Side-chain changes in a minibinder against a DUF551 domain-containing protein from Faecalibacterium prausnitzii

Target sequence: MSERMIIDALPARNNILLGIVATNTGNAVVDAMIRGAFRACLEELDDAPKVEVQEWRRASDPPPTHNETWNDGNETYSGETSMKVWAHCADGTQHEAHYEIHDGTGQWFVEGQDDRFDEHGNVTHWMYYPAAPKD

Starting binder, 87 residues: DRDRDRDRDGDRSFRRIRYRRLRRELDERGIRRRDDIREFLAEHGVDEEDFALTHVMELNSNGEISLDQARILKNLAEEGDYSPVLN

Computed backbone of the complex, before any changes:
């Protein structure tokens, strides 16, 4: 079977934990058996494979950056730059972009825009590109 | 690897960094009159329209102005009216 179900495990996990805490039948042996069953479910949930979920992230929480130094023939520049990401812009469109930090100031760069003016406006959200497809 | 691809994005980064540094210098020196700003930019080989448009984009990027406001300022700058942007 190649299909799989992907779920948000946190609500399920929290409900199992509440079941453990709330167990009280008045019989200590029965209570221990019930808590044991809940713990087994919790272990199965915690052992399940984890899947990265593509979610929109706020532009104020930018992608990770790494240090770079480069030279334009006259001056040496240094700063931090991010990987390319998928970005949502203020005009409601989506484009490839990246984030740079220079002199303590961060700025988004949207691919394919005039270097003087970005017609799409500021980046509001972003997400990582998905992993390469499997063959 | 410290060298990144020197495509269009790299050129945009150098230009924006340089113009941001020049804007700081204008502010630090108190240069605010259009004729004085023009003279300063000419001394640095910087086009006044390019400088103004880059500033409008940064104001929008920082959330200081909306996209609609940025488009108004862009149109004024393209008509040669830089006063709202450069001051």
């Amino acid at each position: 079977m190649s299909e799989r179900m992907i779920i948000d495990a946190l609500p399920a996990r929290n409900n199992i934990l509440l079941g453990i805490v709330a167990t009280n039948t008045g019989n200590a042996v029965v209570d221990a058996m019930i808590r044991g069953a809940f713990r087994a479910c919790l272990e199965e949930l915690d052992d399940a494979p984890k899947v990265e979920v593509q979610e929109w992230r706020r532009a104020s929480d930018p992608p990770p950056t790494h240090n770079e130094t480069w030279n334009d023939g006259n001056e040496t520049y240094s700063g931090e730059t991010s990987m390319k990401v998928w970005a949502h812009c203020a005009d409601g469109t989506q484009h490839e972009a990246h984030y740079e930090i220079h002199d303590g100031t961060g700025q988004w760069f949207v691919e394919g825009q005039d270097d003087r003016f970005d017609e799409h406006g500021n980046v509001t959200h972003w997400m990582y590109y998905p992993a390469a497809p499997k063959d | 690897d410290r060298d990144r691809d020197r495509d269009r994005d790299g050129d945009r980064s150098f230009r924006r960094i340089r113009y941001r540094r020049l804007r700081r210098e204008l502010d630090e020196r108190g240069i605010r009159r259009r004729d004085d700003i023009r003279e300063f930019l000419a001394e640095h080989g910087v086009d006044e329209e390019d400088f103004a448009l880059t500033h409008v984009m940064e104001l929008n990027s920082n959330g200081e102005i909306s996209l609609d406001q940025a488009r108004i300022l862009k149109n004024l700058a393209e008509e040669g009216d830089y006063s709202p942007v450069l001051n």

The site had two parts. Binder helix 1, rich in arginine, lay across target strands bearing W70, Y77, E100 and F109, among acidic loops. Binder helices 3 and 4 met the target loop running from D115 to N122. All structures were computed, and every gain or loss in binding reflects a prediction about the interface, not a measurement. Each step was compared with the reference, the best design up to that point.

Step 1, R6P/R12E, came out behind the starting design in the prediction. Binder R6 had rested on target W70, while R12 had lain against target F109, Q113 and D115 and hydrogen-bonded to the V110 backbone. The variant could not be placed reliably. Proline may have disturbed helix 1, and glutamate may have been repelled by the acidic surface.

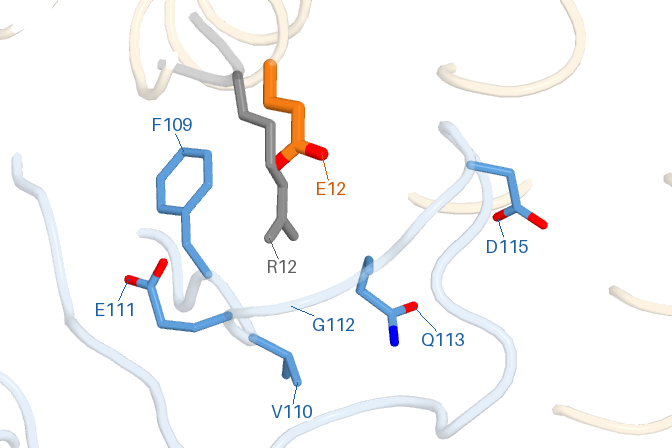
R12E near target F109, V110, E111 and D115, with the old side chain gray, the new one orange and target residues blue. These views use one predicted model apiece and draw its polar contacts as dashes; the text follows the consensus of the predictions, so the two can differ.

Step 2, I17F/V56A, fell behind in the prediction. Binder I17 had sat against target Y77 and H102, and V56, on helix 3, against target F117. No dependable binding mode emerged, so crowding by the larger ring and lost packing from the smaller alanine remained only possibilities.

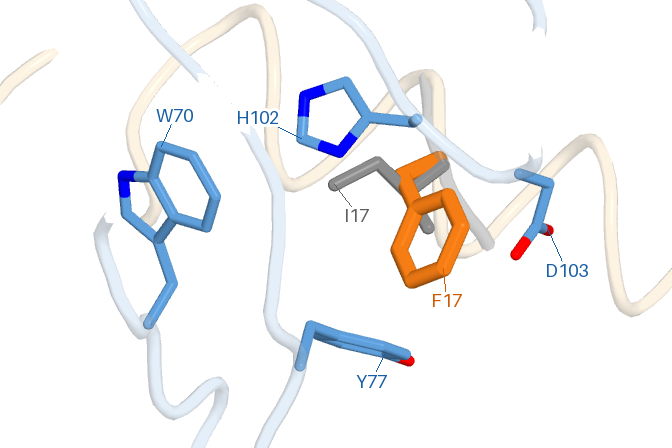
I17F beside target W70, Y77 and H102.

In step 3, R20K/R24S also finished behind. Binder R20 had touched target T105 and hydrogen-bonded to Q107, and R24 had formed a salt bridge with target D103. The variant's placement was uncertain, but serine, short and neutral, could not have replaced that charge pair.

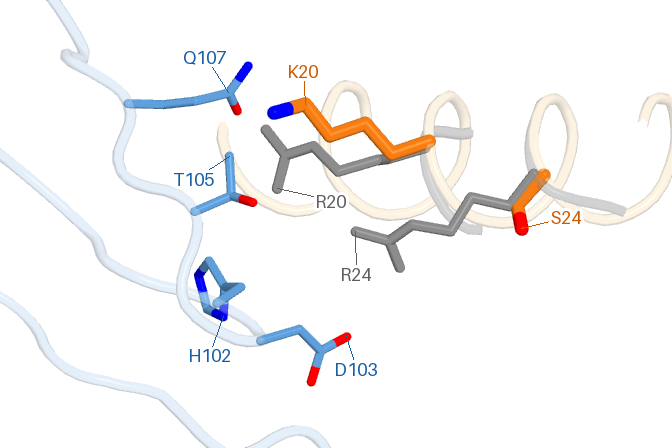
R20K/R24S near target D103, T105 and Q107.

Step 4, M57K/L67T, left the variant behind in the prediction, again without a trustworthy pose. Binder M57 had lain against target F117 and D118, and L67, on helix 4, against target D91, H120 and G121. Charged or polar replacements probably covered this loop less well.

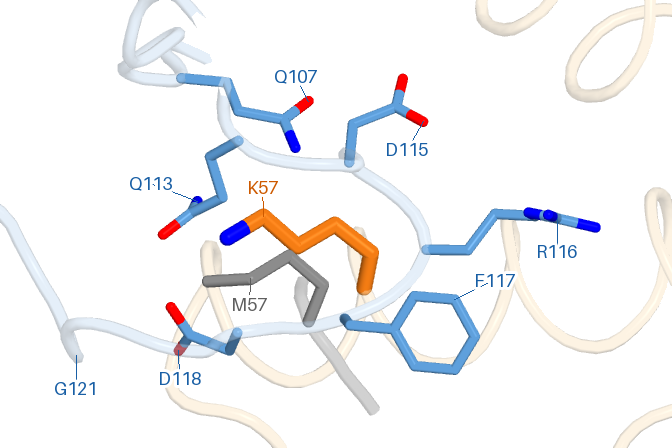
M57K beside target R116, F117 and D118.

Step 5, F14A/T54Y, came out ahead in the prediction and became the reference. Binder F14 had packed against target W70, D72 and Y77, whereas alanine only grazed D72 and Y77. On helix 3, T54 had scarcely reached the target, but tyrosine lay against target R116 and hydrogen-bonded to the D115 backbone. The binder shifted, and its R12 traded the bond to the target backbone at V110 for bonds at D114 and D115. The tyrosine's reach may have outweighed the lost ring, although neither change was tested alone.

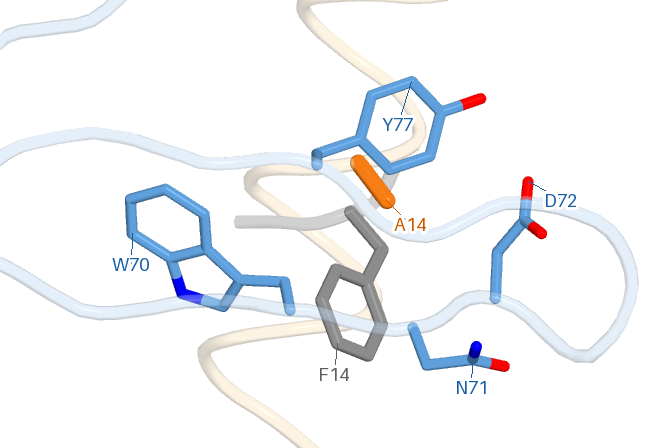
F14A beside target W70, D72 and Y77.

With R20M/N60Q, step 6 moved ahead in the prediction, and both changes were kept. Binder R20 by then only brushed target H102 and Q107, so methionine gave up little. N60 had been at the edge of target G121 and N122, and the longer glutamine hydrogen-bonded to N122, a plausible source of the gain. Binder R12 also recovered its bond to the target V110 backbone, and binder R8 paired with target E111.

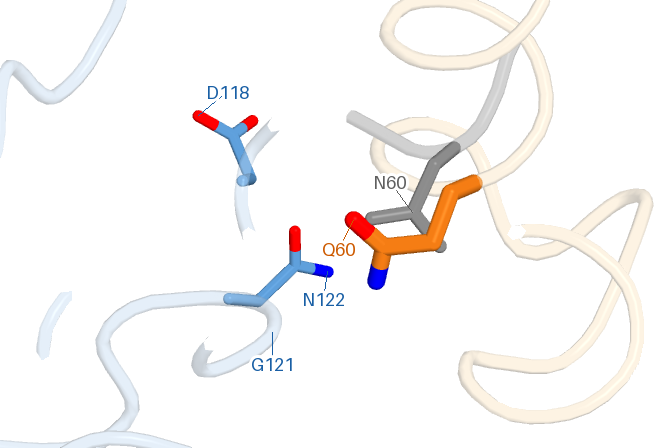
N60Q near target G121 and N122.

Step 7, Y54F/R71W, came out behind. Binder F54 rested on target R116 just as tyrosine had. On helix 4, R71 had hydrogen-bonded to the backbone of target E119, while tryptophan merely leaned on F117 and E119. The added packing apparently did not repay the missing polar contacts, which included those of binder R8 and R12 with target E111 and V110.

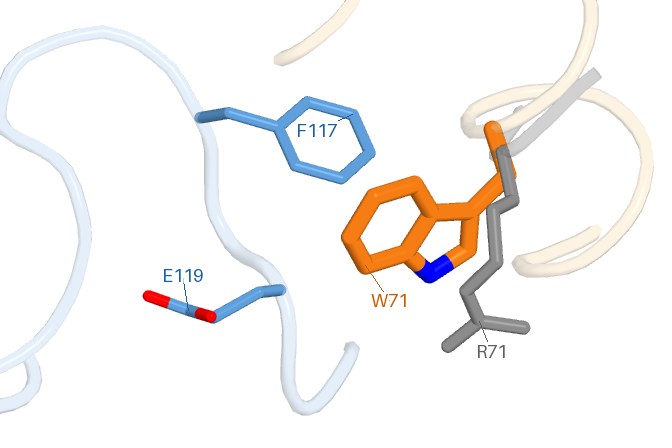
R71W beside target F117 and E119.

Step 8, R24E/Q60N, dropped far behind in the prediction. Binder R24 had paired with target D103, but glutamate, sharing the aspartate's charge, found no lasting partner. Returning binder position 60 to asparagine removed the hydrogen bond to target N122. The binder shifted, suggesting that these peripheral contacts had helped hold it in place.

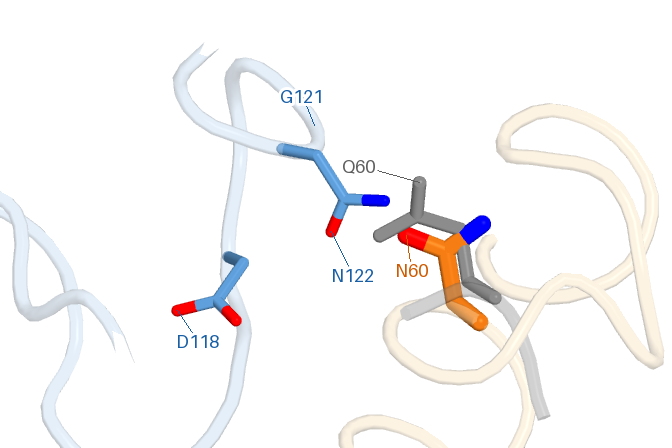
Q60N near target G121 and N122.

In step 9, R6I/R21Q ended far behind. Binder R6 exchanged its salt bridge with target E68 for isoleucine packing on W70. Binder R21 had paired with target E75 and lain against Y77, and glutamine kept neither contact. Removing positive charge from both positions probably made helix 1 a poorer match for the acidic surface.

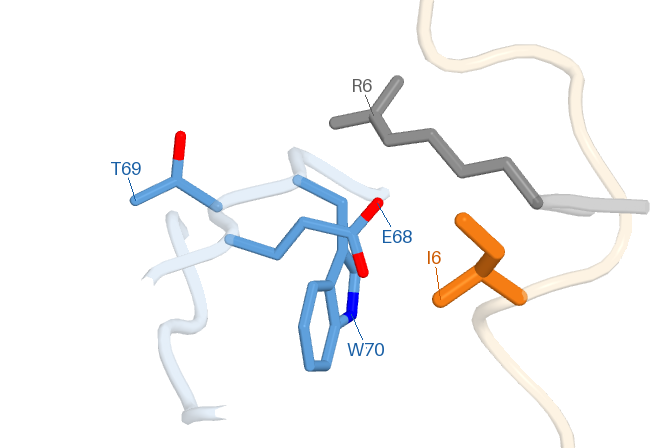
R6I near target E68 and W70.

Step 10, R12P/S13R, came out far behind in the prediction. Binder R12 had packed on target F109, bonded to the V110 backbone and formed salt bridges with E111 and D115; proline only touched D115. Binder S13 had rested on target W70 and hydrogen-bonded to E100. Arginine there paired with target E68 and E100 and reached T81, but the pose moved and binder R6 lost E68. The new charge pairs seemed to displace existing ones.

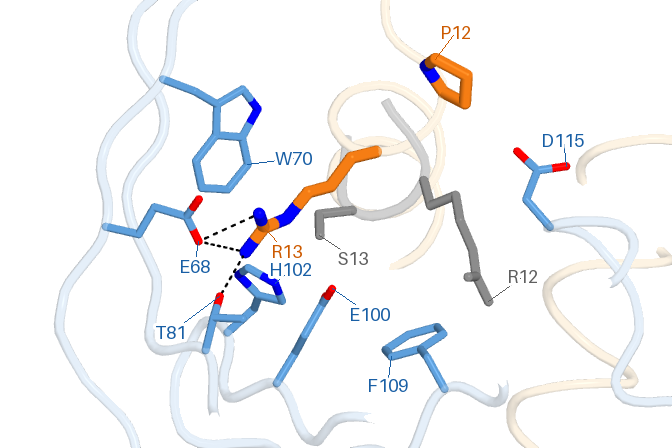
R12P/S13R among target E68, W70, E100, F109 and D115.

The prediction put step 11, R12P/M57S, far behind, with no settled pose. Proline again removed the arginine that tied the binder to target F109, V110, E111 and D115. Serine was probably too small to replace binder M57 across target R116, F117 and D118, so both halves of the interface may have suffered.

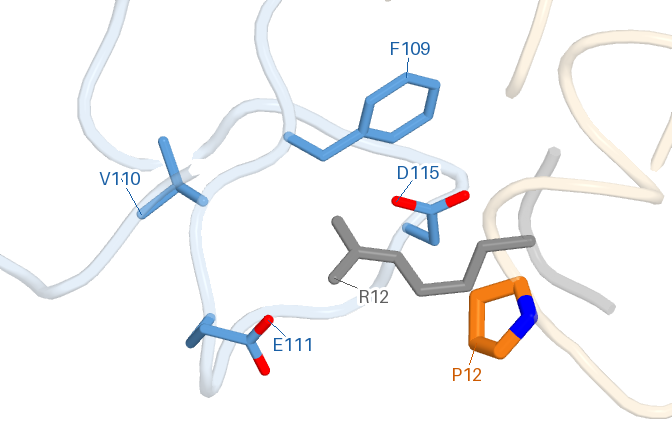
R12P near target F109, V110, E111 and D115.

Step 12, R15M/M57D, also fell far behind and could not be positioned with confidence. Methionine could not reproduce the salt bridge from binder R15 to target D115. Aspartate at binder position 57 would have brought negative charge toward target F117 and D118, an unlikely fit.

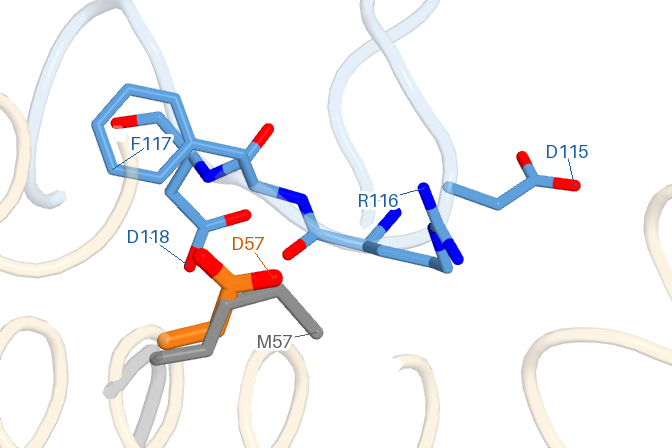
M57D, laid onto the earlier design's pose, beside target R116, F117 and D118.

Step 13, D11N/S13R, trailed the reference in the prediction. Binder D11 had made no persistent contact, and asparagine just reached target D72. Binder R13 again paired with target E68 and E100, and also hydrogen-bonded to H102. However, binder R6, R8 and R12 lost their links to target E68, E111 and V110, respectively. With no proline present, this suggested that arginine at position 13 disturbed its neighbours.

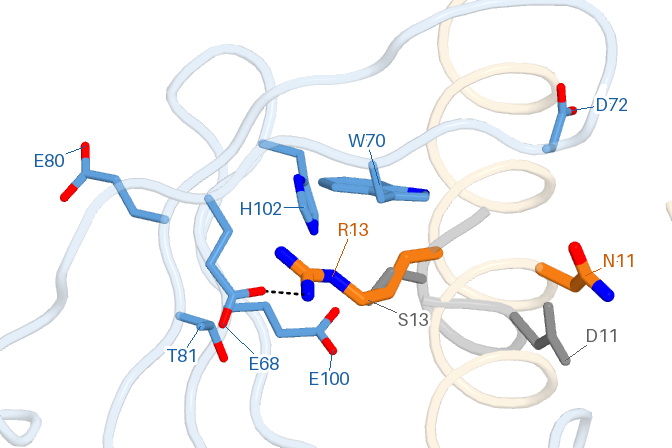
D11N/S13R near target E68, W70, D72, E100 and H102.

Step 14, R12P/V56L, came out behind. Binder P12 retained only a contact with target D115. Binder V56 had lightly touched target F117, and leucine did not hold on to it. The pose shifted, bringing binder D11 and A14 onto target W70, which apparently did not make up for the missing arginine.

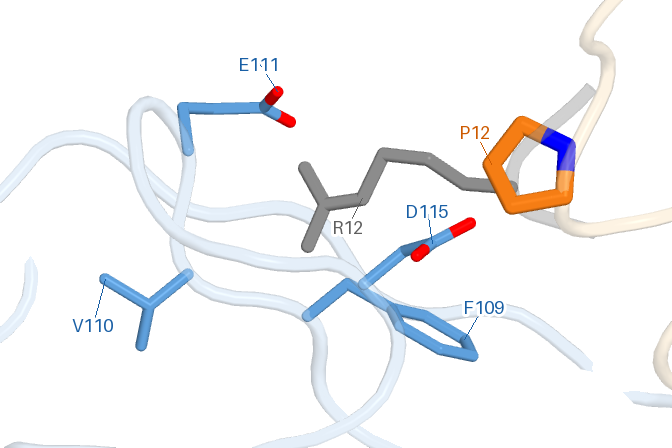
R12P beside target F109, V110, E111 and D115.

In step 15, R6K/A14I pulled ahead in the prediction and became the reference. Binder K6 only skimmed target E68, so the salt bridge at that position was dispensable here. Binder A14 had rested on target Y77 alone, whereas isoleucine spanned W70, D72 and Y77, and binder I17 now met W70 too. Fuller hydrophobic cover of these aromatic rings was the likeliest explanation.

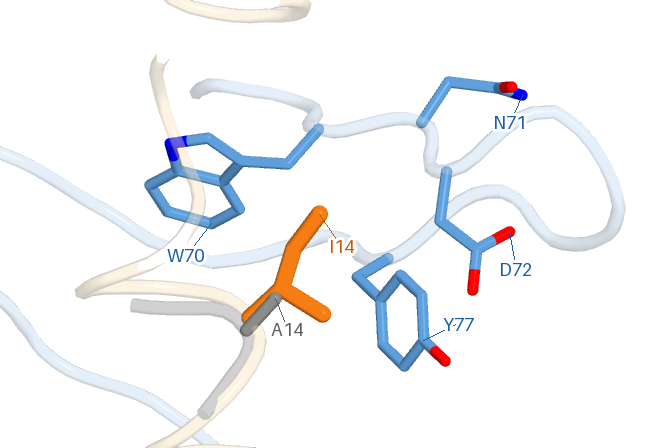
A14I beside target W70, D72 and Y77.

Step 16, S13R/V56L, landed far behind the new reference. Binder L56 packed on target F117 as valine had. Binder R13 replaced serine's hydrogen bond to target E100 with salt bridges to E68 and E100, while R12 lost its bond to the target V110 backbone. The long side chain again appeared to interfere with its neighbour, though the contacts did not explain the size of the drop.

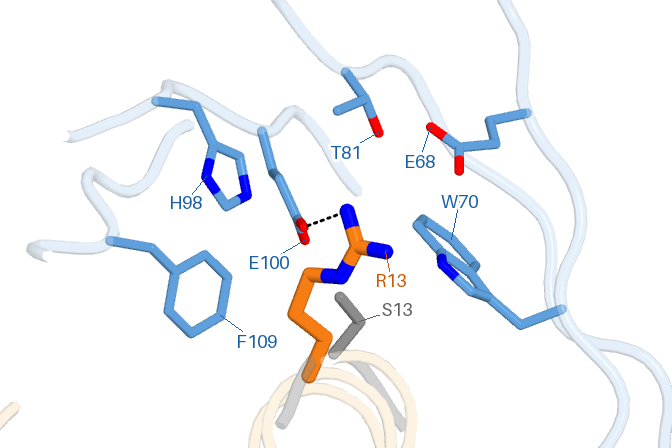
S13R near target E68, W70 and E100.

Step 17, I14A/L22A, slipped behind in the prediction. Binder A14 kept target D72 and Y77 but gave up packing on W70. Neither leucine nor alanine at binder position 22 held a contact with the target. Binder M57 and A70 also lost their packing on target D118 and F117, respectively. The result supported isoleucine at position 14, although L22A could have affected the binder's own fold.

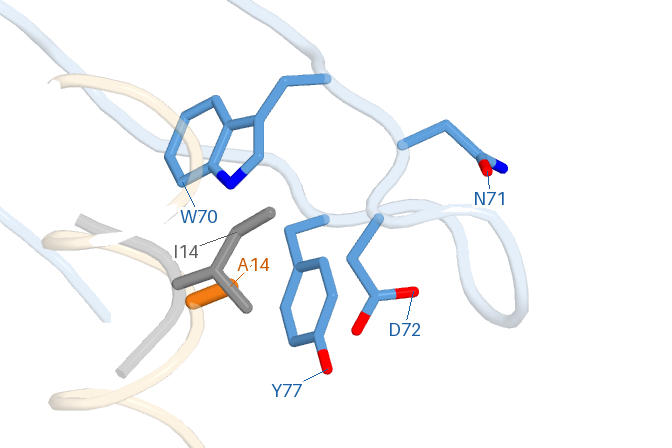
I14A beside target W70, D72 and Y77.

Step 18, S13R/I14A, came out far behind in the prediction. Binder A14 again lost target W70. Binder R13 paired with target E68 and E100 and hydrogen-bonded to T81, and R12 once more released the target V110 backbone. The drop exceeded that of step 17, which shared I14A, pointing to S13R as an added cost.

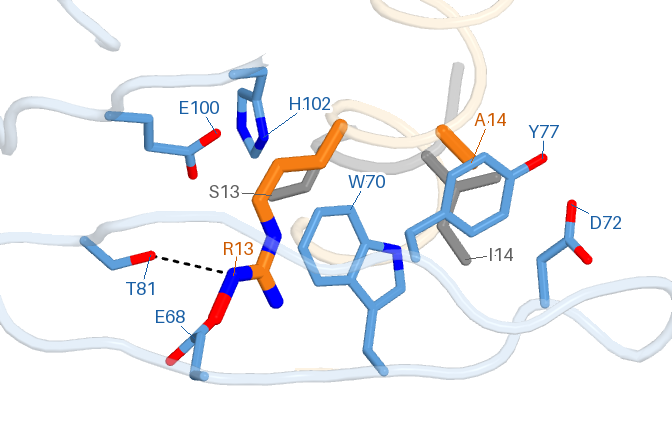
S13R/I14A among target E68, W70, Y77, T81 and E100.

The best design overall was that of step 15, carrying R6K/F14I/R20M/T54Y/N60Q relative to the start. It came out far ahead of the starting design in the prediction, with a confidently modelled interface.

Final binder: DRDRDKDRDGDRSIRRIRYMRLRRELDERGIRRRDDIREFLAEHGVDEEDFALYHVMELQSNGEISLDQARILKNLAEEGDYSPVLN

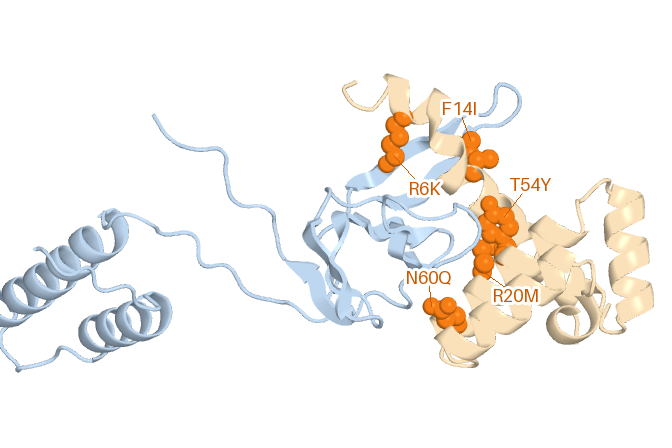
The final complex, with the target pale blue, the binder pale orange and side chains that differ from the start as orange spheres.

Because changes were always made in pairs, the preferences at single positions remained inferences. On binder helix 1, the predictions favored arginines facing the target's acidic residues: R12 at E111 and D115, R15 at D115, R21 at E75 and R24 at D103. Binder R16 and R18, never varied, added salt bridges to target D118 and D72. Between these charges, the favored arrangement was a small serine at binder position 13, bonded to target E100, and isoleucines at 14 and 17 covering target W70 and Y77.

On binder helices 3 and 4, the predictions favored Y54, V56, M57 and L67 as largely nonpolar cover for the target loop from R116 to G121, with the unchanged E49 and D50 pairing with target R116. They also favored glutamine at binder position 60, near target G121 and N122, and arginine at 71, bonded to the target E119 backbone. They disfavored proline in helix 1, acidic residues at binder positions 12 and 24, and polar or charged replacements for M57. Every variant with arginine at position 13 also came out behind, despite its new salt bridges.